# Interface edits in a minibinder designed against eS19

The target was small ribosomal subunit protein eS19 from a Candidatus Methanomethylophilaceae archaeon.

Target sequence: MVTVYDVPAEKLILKVAEKLKGCDAIEAPAWAEFAKTGRHTEKAPAQEDWWYTRSAAILRKLYVKGPMGSSKLAAEYGGYADKGSMPNRAIKGSRNIARKCMMQLENAGYLVSIEKKGRGISPSGMSLLDNTAKEVYDEMKA

Starting binder sequence: DRALREFARWIMRQLRRNLRYFRGYSEYQLARWIYYLARFYFPGGRYSDYYLRMYAEYLARRFIRRYLRQ

Modelled complex:
């Protein structure tokens, strides 16, 4: 049986992101444009694609690492790994991004609140990821 | 086993907190979800995967029978 662990994370995340575009609960907020703005950025024509990719990555992270709160999740995505210096705007943006993505994923039914643990993946979220992993696996073997 | 009873109480609280949300899932979906959480609740292999799967199936059936009667 194919699971999330049997396929490359990048391919899985991209395919899940495409599926999340069909979900009304997931929509990039207006401030997300400013939170991702950096130096010498190529202008991503669809910042909504970025938002869906991040949402998919968060969903996978919660599948793999279990339930967590937005602050802990933001640390997974918002900071440099020496865990030291980083731009102050990047830290703040990462927390806002994580919180909003988790709220939207919960509203979509893919996350549930877990007592004293923050949010974890729901049964529907597990099915989304496992079904998508099988699709990725089949495409790699085709 | 006290640890398993604590886990069972904790799981039932999660399910009851979201009863309307969980009422639409099959026994299989609930059992997979409970087993998934059990793996994080009991790290380090204290219980075999087979045992945790069986216990998760038991808890899913118990939840359905107790709280989703129709």
């Amino acid at each position: 049986m194919v699971t999330v662990y049997d396929v490359p994370a990048e391919k899985l995340i991209l395919k899940v992101a495409e599926k999340l575009k069909g979900c009304d609960a997931i929509e990039a907020p207006a401030w997300a444009e400013f939170a991702k703005t950096g130096r010498h950025t190529e202008k991503a024509p669809a910042q909504e694609d970025w938002w869906y990719t991040r949402s998919a990555a968060i969903l996978r992270k919660l599948y793999v690492k279990g339930p967590m709160g937005s602050s802990k999740l933001a640390a997974e995505y918002g900071g440099y790994a020496d865990k030291g210096s980083m731009p102050n705007r990047a830290i703040k943006g990462s927390r806002n991004i994580a919180r909003k993505c988790m709220m939207q994923l919960e509203n979509a039914g893919y996350l549930v609140s877990i007592e004293k643990k923050g949010r974890g993946i729901s049964p529907s979220g597990m099915s989304l990821l496992d079904n998508t992993a099988k699709e990725v696996y089949d495409e790699m073997k085709a | 086993d006290r640890a398993l009873r604590e886990f069972a109480r904790w799981i039932m609280r999660q399910l009851r907190r979201n009863l309307r949300y969980f009422r639409g899932y099959s026994e299989y979906q609930l059992a997979r979800w409970i087993y998934y959480l059990a793996r994080f609740y009991f790290p380090g292999g204290r219980y075999s995967d087979y045992y945790l799967r069986m216990y998760a199936e038991y808890l899913a059936r118990r939840f359905i029978r107790r709280y989703l009667r129709q």

All structures and effects described here were computed predictions, and none was confirmed by experiment.

## 1. W10F, Y21V, Y35F

The first mutant combined W10F, Y21V and Y35F and was predicted to be helpful relative to the starting design. In binder helix 1, Phe10 rested against target Ile114, as tryptophan had. Tyr21 had contacted target Gly109, Val112 and Ser122, hydrogen-bonding to the glycine backbone and the serine, whereas Val21 made no lasting contact. Position 35 in helix 2 had no stable partner before or after. The contacts did not explain the gain, but suggested that Tyr21 was dispensable. This mutant became the incumbent, the design on which further edits were made.

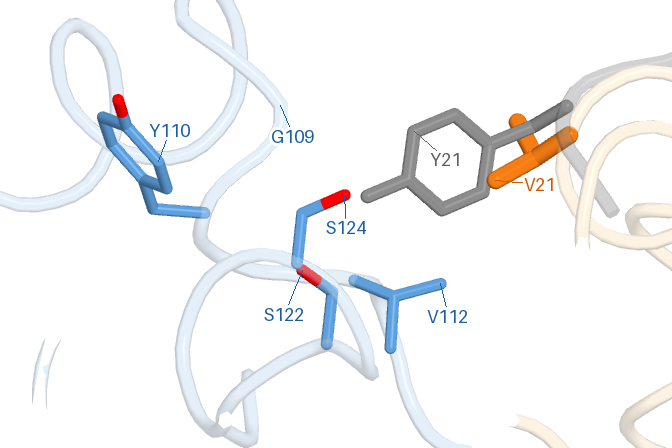
Y21V near target Gly109, Val112 and Ser122, with the old side chain in gray, the new one in orange and target residues in blue. Dashes in these pictures mark polar contacts in a single prediction; the text counts only contacts that most of the models share.

## 2. F22M, Q29M, L68V

Adding F22M, Q29M and L68V was also predicted to be helpful. Met22 in helix 1 kept phenylalanine's contacts with target Val112 and Pro123. In helix 2, Gln29 had only grazed target Pro123 and Ser127, while Met29 settled against the proline, whose nonpolar ring plausibly suited methionine better than an amide. Position 68 in helix 3 remained outside the interface. No edit could be credited alone, and all three passed into the new incumbent.

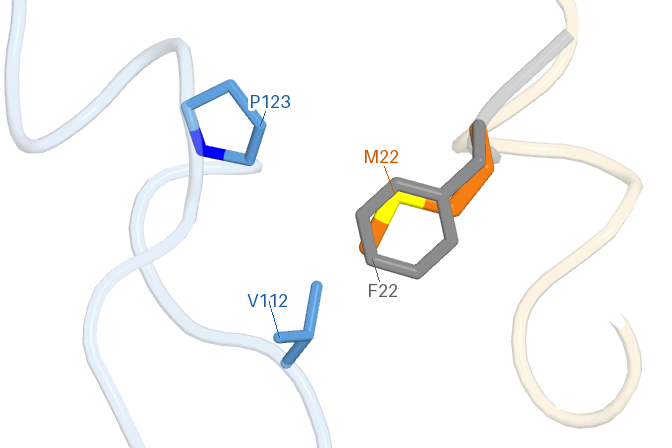
F22M beside target Val112 and Pro123.

## 3. Y25A, W33K, F40Y

Together, Y25A, W33K and F40Y were predicted to be severely harmful, and the mutant could not be placed reliably on the target. In the incumbent, the loop residue Tyr25 covered target Pro123 and Ser124, and Phe40 in helix 2 lay along target Val64, Lys65 and Gly66. Trp33, also in helix 2, contacted target Ile114, Ser122, Pro123 and Met126 and hydrogen-bonded to the backbone of target Ile121. A charged lysine probably suited that largely nonpolar site poorly.

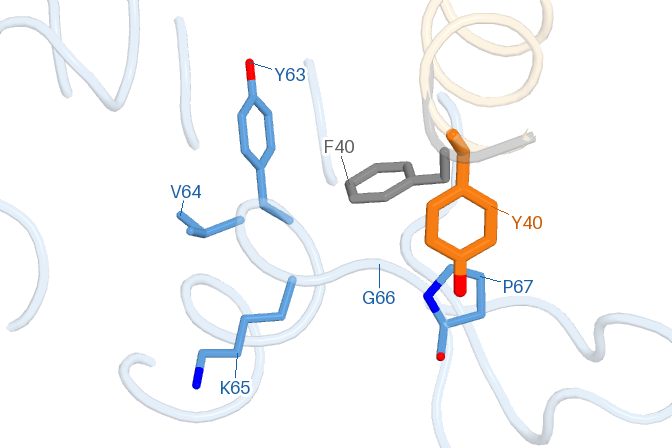
F40Y near target Val64, Lys65 and Gly66, with the mutant superimposed on the incumbent's pose.

## 4. R13K, Q14M, F40Y

The edits R13K, Q14M and F40Y were predicted to be very harmful. In helix 1, Lys13 preserved arginine's salt bridge to target Glu115. Met14 still touched target Ile114 but, lacking an amide, lost glutamine's hydrogen bonds to the side chain and backbone of target Glu115. Tyr40 shifted onto target Gly66, Pro67 and Lys117, bonding to the proline backbone. Binder Asn18 also lost its bond to the backbone of target Ser113, so a loosened helix 1 may have contributed.

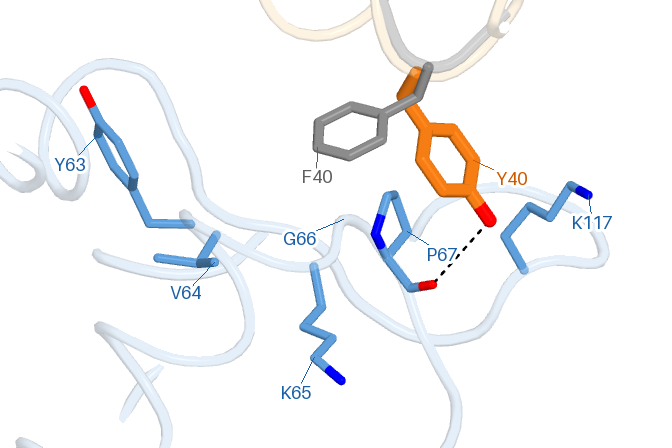
F40Y with target Val64 through Pro67 and Lys117.

## 5. Y25L, M29N, Y36S

A strongly harmful effect was predicted for Y25L, M29N and Y36S. Tyr36 in helix 2 had lain against target Tyr63, Ile121 and Met126 and hydrogen-bonded to the backbones of target Leu62 and Tyr63. The small Ser36 reached only the methionine. Leu25 kept target Pro123 but could not bond to target Ser124, and Asn29 merely brushed the surface. Thinner packing at several sites was a likely cause.

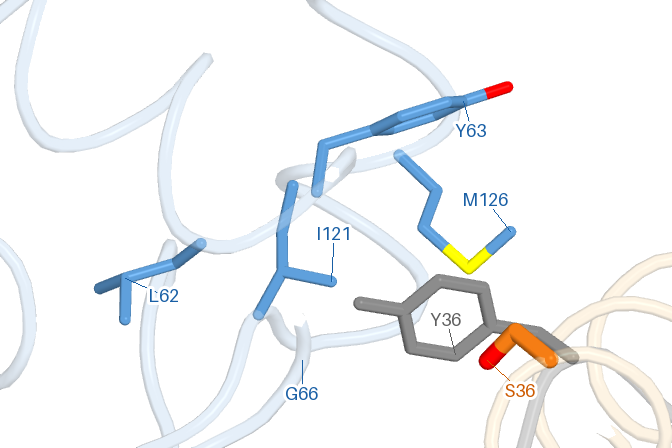
Y36S among target Leu62, Tyr63, Ile121 and Met126.

## 6. F10R, Q14I, Y36W

The combination of F10R, Q14I and Y36W was predicted to be harmful. Arg10 gave up phenylalanine's contact with target Ile114, and the nonpolar Ile14 lost the hydrogen bonds to target Glu115, whose salt bridge passed from binder Arg13 to Arg17. Trp36 kept tyrosine's packing and extended it to target Gly66 and Pro67, though without the bond to target Leu62. Any benefit of the larger ring was apparently outweighed.

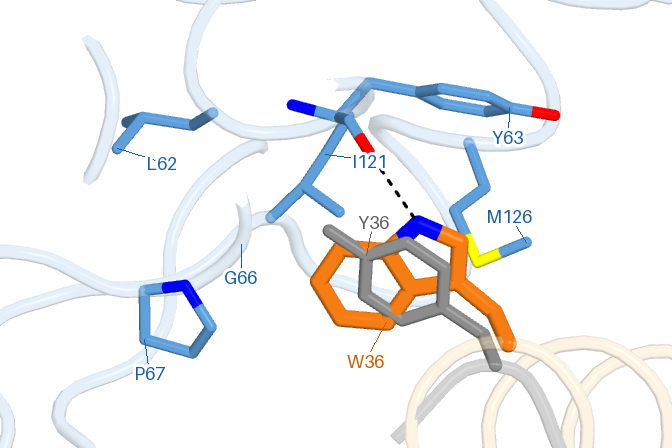
Y36W with target Tyr63, Gly66, Pro67, Ile121 and Met126.

## 7. Q14G, Y25E, W33F

With Q14G, Y25E and W33F, the predicted effect was severely harmful. Gly14 lost all of glutamine's contacts, and glycine also tends to destabilize helices. Phe33 remained in the tryptophan site, exchanging target Ile114 for Val112, but had no ring NH to donate to the backbone of target Ile121. Glu25 still touched target Pro123 and bonded to target Ser124, which made the other two edits the likelier causes.

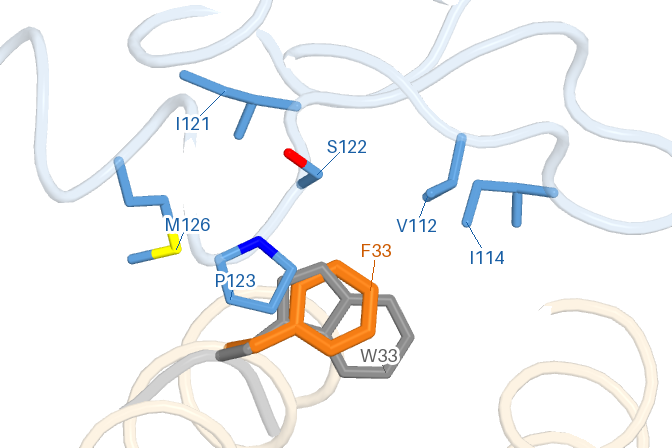
W33F among target Val112, Ile114, Ile121, Pro123 and Met126.

## 8. Q14R, W33I, F40N

Introducing Q14R, W33I and F40N was predicted to be highly harmful. No dependable binding arrangement emerged, so new contacts could not be assigned. Replacing two aromatic rings in helix 2 with smaller side chains, while also removing the hydrogen-bonding Gln14, may have left too little complementary surface.

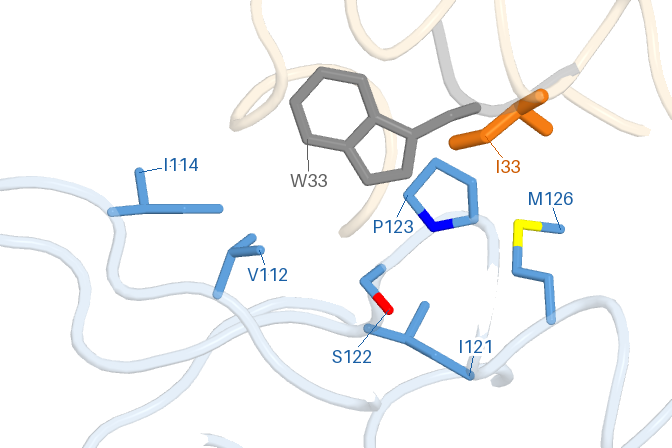
W33I with target Ile114, Ile121, Pro123 and Met126.

## 9. N18K, Y25F, F40Y

N18K, Y25F and F40Y were jointly predicted to be harmful. In helix 1, Lys18 stayed against target Val112 but lost asparagine's bond to the backbone of target Ser113. Phe25 packed as tyrosine had, without the hydroxyl that bonded to target Ser124. Tyr40 gained hydrogen bonds to the backbones of target Tyr63 and Val64, while binder Tyr36 lost its own to the former. The new bonds seemingly did not compensate for the old.

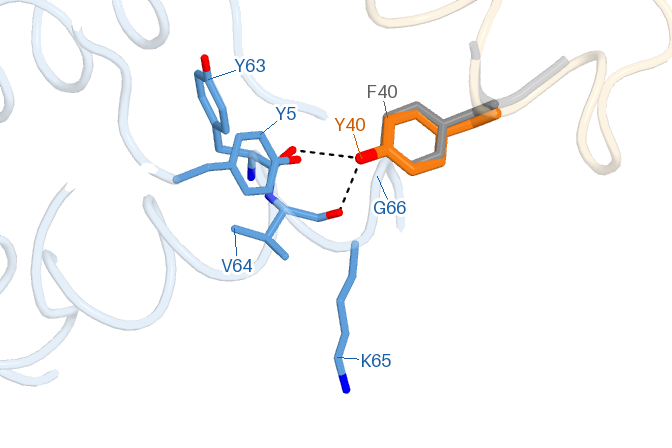
F40Y beside target Tyr63, Val64, Lys65 and Gly66.

## 10. R13H, Q14R, R32N

For R13H, Q14R and R32N, the prediction was a very harmful change. His13 scarcely reached target Glu115, and Arg14 took over that salt bridge in place of glutamine's hydrogen bonds. In helix 2, the short, neutral Asn32 lost arginine's salt bridge to target Asp130. Binder Met22 also left target Val112 and Pro123. A charge pair with the glutamate thus appeared insufficient to sustain the interface.

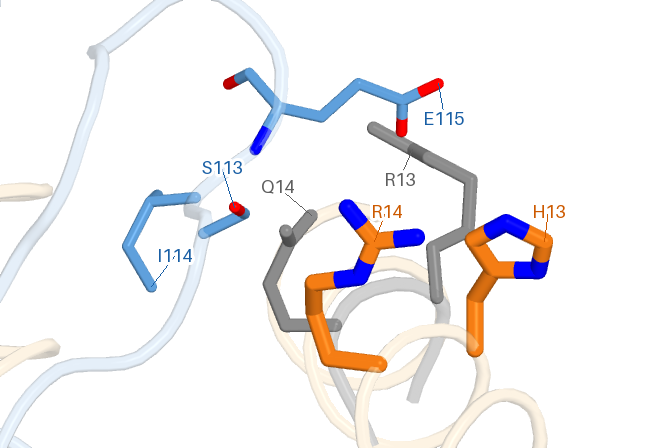
Q14R and R13H next to target Ser113, Ile114 and Glu115.

## 11. Q14H, W33F, Y36F

The set Q14H, W33F and Y36F was predicted to be strongly harmful. Both phenylalanines retained most of the earlier packing, and His14 still touched target Ile114. However, the hydrogen bonds from these positions to target Glu115, Ile121, Leu62 and Tyr63 all disappeared, as did the backbone bond made by binder Asn18 and the packing of Met22. This suggested that ring bulk could not substitute for well-placed polar groups.

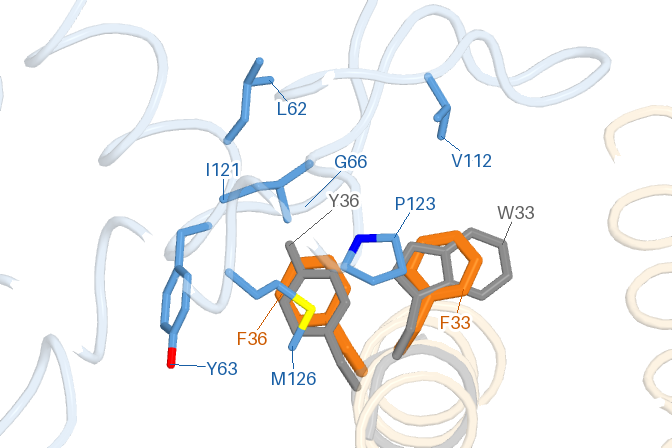
W33F and Y36F with target Leu62, Tyr63, Ile121, Pro123 and Met126.

## 12. Y25F, Y36K, F40G

Combining Y25F, Y36K and F40G was predicted to be harmful. Phe25 again lacked the bond to target Ser124, and Gly40 had no side chain to cover target Val64 through Gly66. Lys36 partly imitated tyrosine, lying against target Tyr63, Ile121 and Met126 and bonding to the backbone of the first. Its long hydrocarbon stem and terminal donor may have limited the damage.

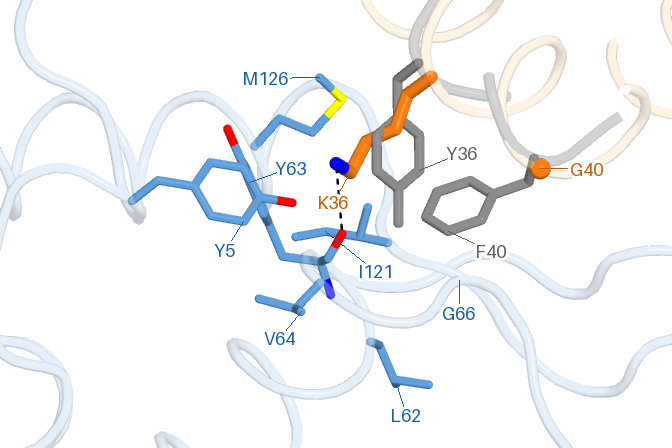
Y36K and F40G near target Tyr63, Val64, Gly66, Ile121 and Met126.

## 13. N18I, M29N, L37F

The edits N18I, M29N and L37F were predicted to be severely harmful. Ile18 kept target Val112 but could not hydrogen-bond to target Ser113, and Asn29 largely withdrew from target Pro123. Binder Tyr25 also lost hold of target Ser124. In helix 2, Phe37 added target Ile114 to leucine's contact with target Pro67, which was evidently too little to offset these losses.

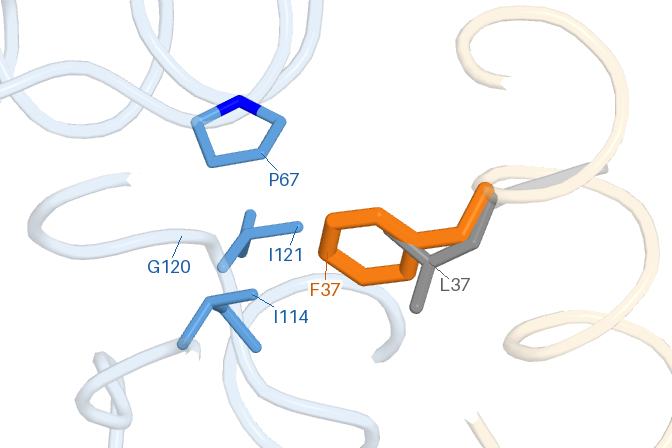
L37F beside target Pro67 and Ile114.

## 14. F10L, N18S, F40Y

When F10L, N18S and F40Y were introduced, the predicted effect was highly harmful. Leu10 moved from target Ile114 to Glu115, and the shorter Ser18 made no persistent contact. Binder Gln14 exchanged its bond to the glutamate side chain for one to the backbone of target Ser113. Tyr40 again shifted toward target Pro67 and Lys117. These rearrangements suggested that both helices sat less favorably.

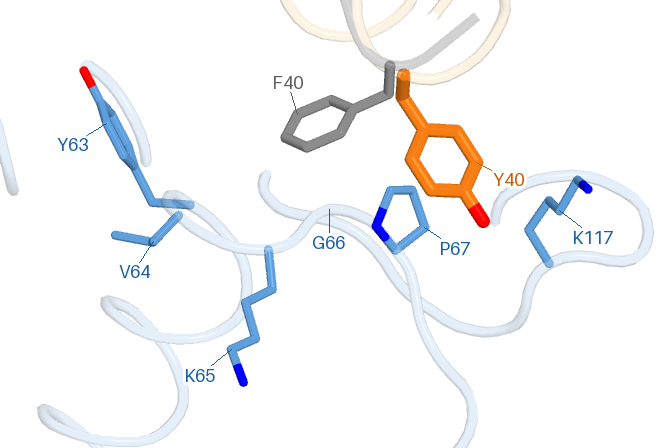
F40Y among target Val64, Gly66, Pro67 and Lys117.

## 15. Y25Q, R46E, R62E

Y25Q, R46E and R62E were predicted to be harmless, leaving the design about level with the incumbent, which was retained. Gln25 preserved the contact with target Pro123 and the hydrogen bond to target Ser124, suggesting that an aromatic ring was unnecessary there. Binder Val21 gained a contact with target Val112. The charge reversals at binder positions 46, in a loop, and 62, in helix 3, involved no stable target contacts.

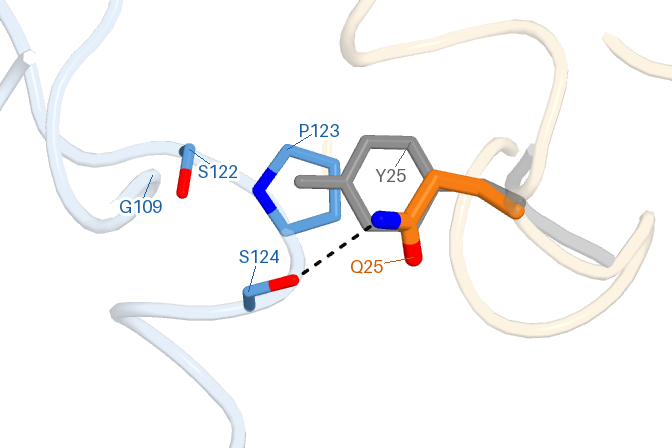
Y25Q next to target Pro123 and Ser124.

## 16. R13W, R17L, F40Y

The combination of R13W, R17L and F40Y was predicted to be harmful. Trp13 replaced the salt bridge to target Glu115 with a hydrogen bond. One turn along helix 1, Leu17 lost arginine's bond to target Ser113 and hardly met the glutamate. Binder Gln14 and Asn18 also lost hydrogen bonding, and Tyr40 slid from target Val64 and Lys65 toward Pro67. Hydrophobic replacements probably disturbed the polar network of helix 1.

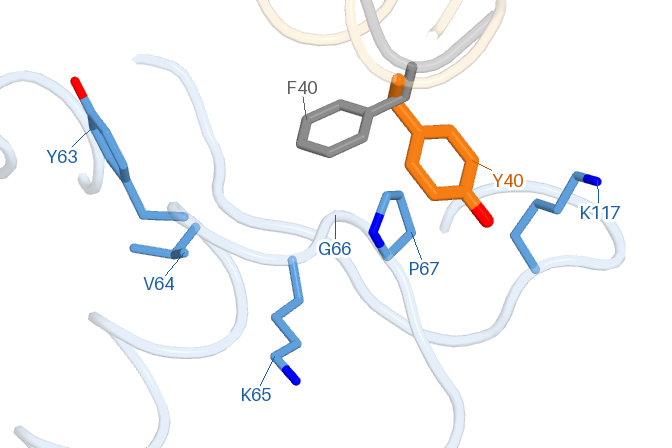
F40Y alongside target Val64, Lys65, Gly66 and Pro67.

## The resulting design and the target's preferences

The best design was mutant 2, which carried W10F, Y21V, F22M, Q29M, Y35F and L68V. It was predicted to be far better than the starting binder, and its interface was modelled with confidence.

Final binder sequence: DRALREFARFIMRQLRRNLRVMRGYSEYMLARWIFYLARFYFPGGRYSDYYLRMYAEYLARRFIRRYVRQ

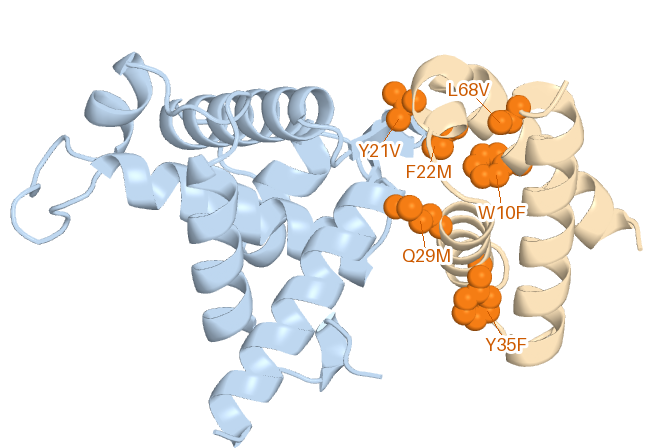
The final complex, with the target in pale blue, the binder in pale orange and side chains that differ from the start as orange spheres.

Because edits always came in threes, preferences at single positions remained inferences. On binder helix 2, the predictions favored aromatic side chains that both packed and hydrogen-bonded to the target backbone: Trp33 bonding to target Ile121, and Tyr36 to target Leu62 and Tyr63. Around them, they favored nonpolar cover, with Phe10 on target Ile114, Met22 and Met29 on target Pro123, Leu37 on target Pro67, and Phe40 along target Val64 through Gly66.

The favored polar contacts were the amides of Gln14 and Asn18 bonding to target Glu115 and Ser113, supported by Arg17, and salt bridges from Arg13 and Arg32 to target Glu115 and Asp130. Binder position 25 accepted tyrosine or glutamine, both neutral side chains able to bond to target Ser124.

The predictions disfavored combinations that stripped these hydrogen-bonding groups, replaced Trp33 or Gln14, or put small polar residues at packing sites. Every mutant with tyrosine at binder position 40 also fell behind, and added contacts in one place did not generally repay hydrogen bonds lost in another.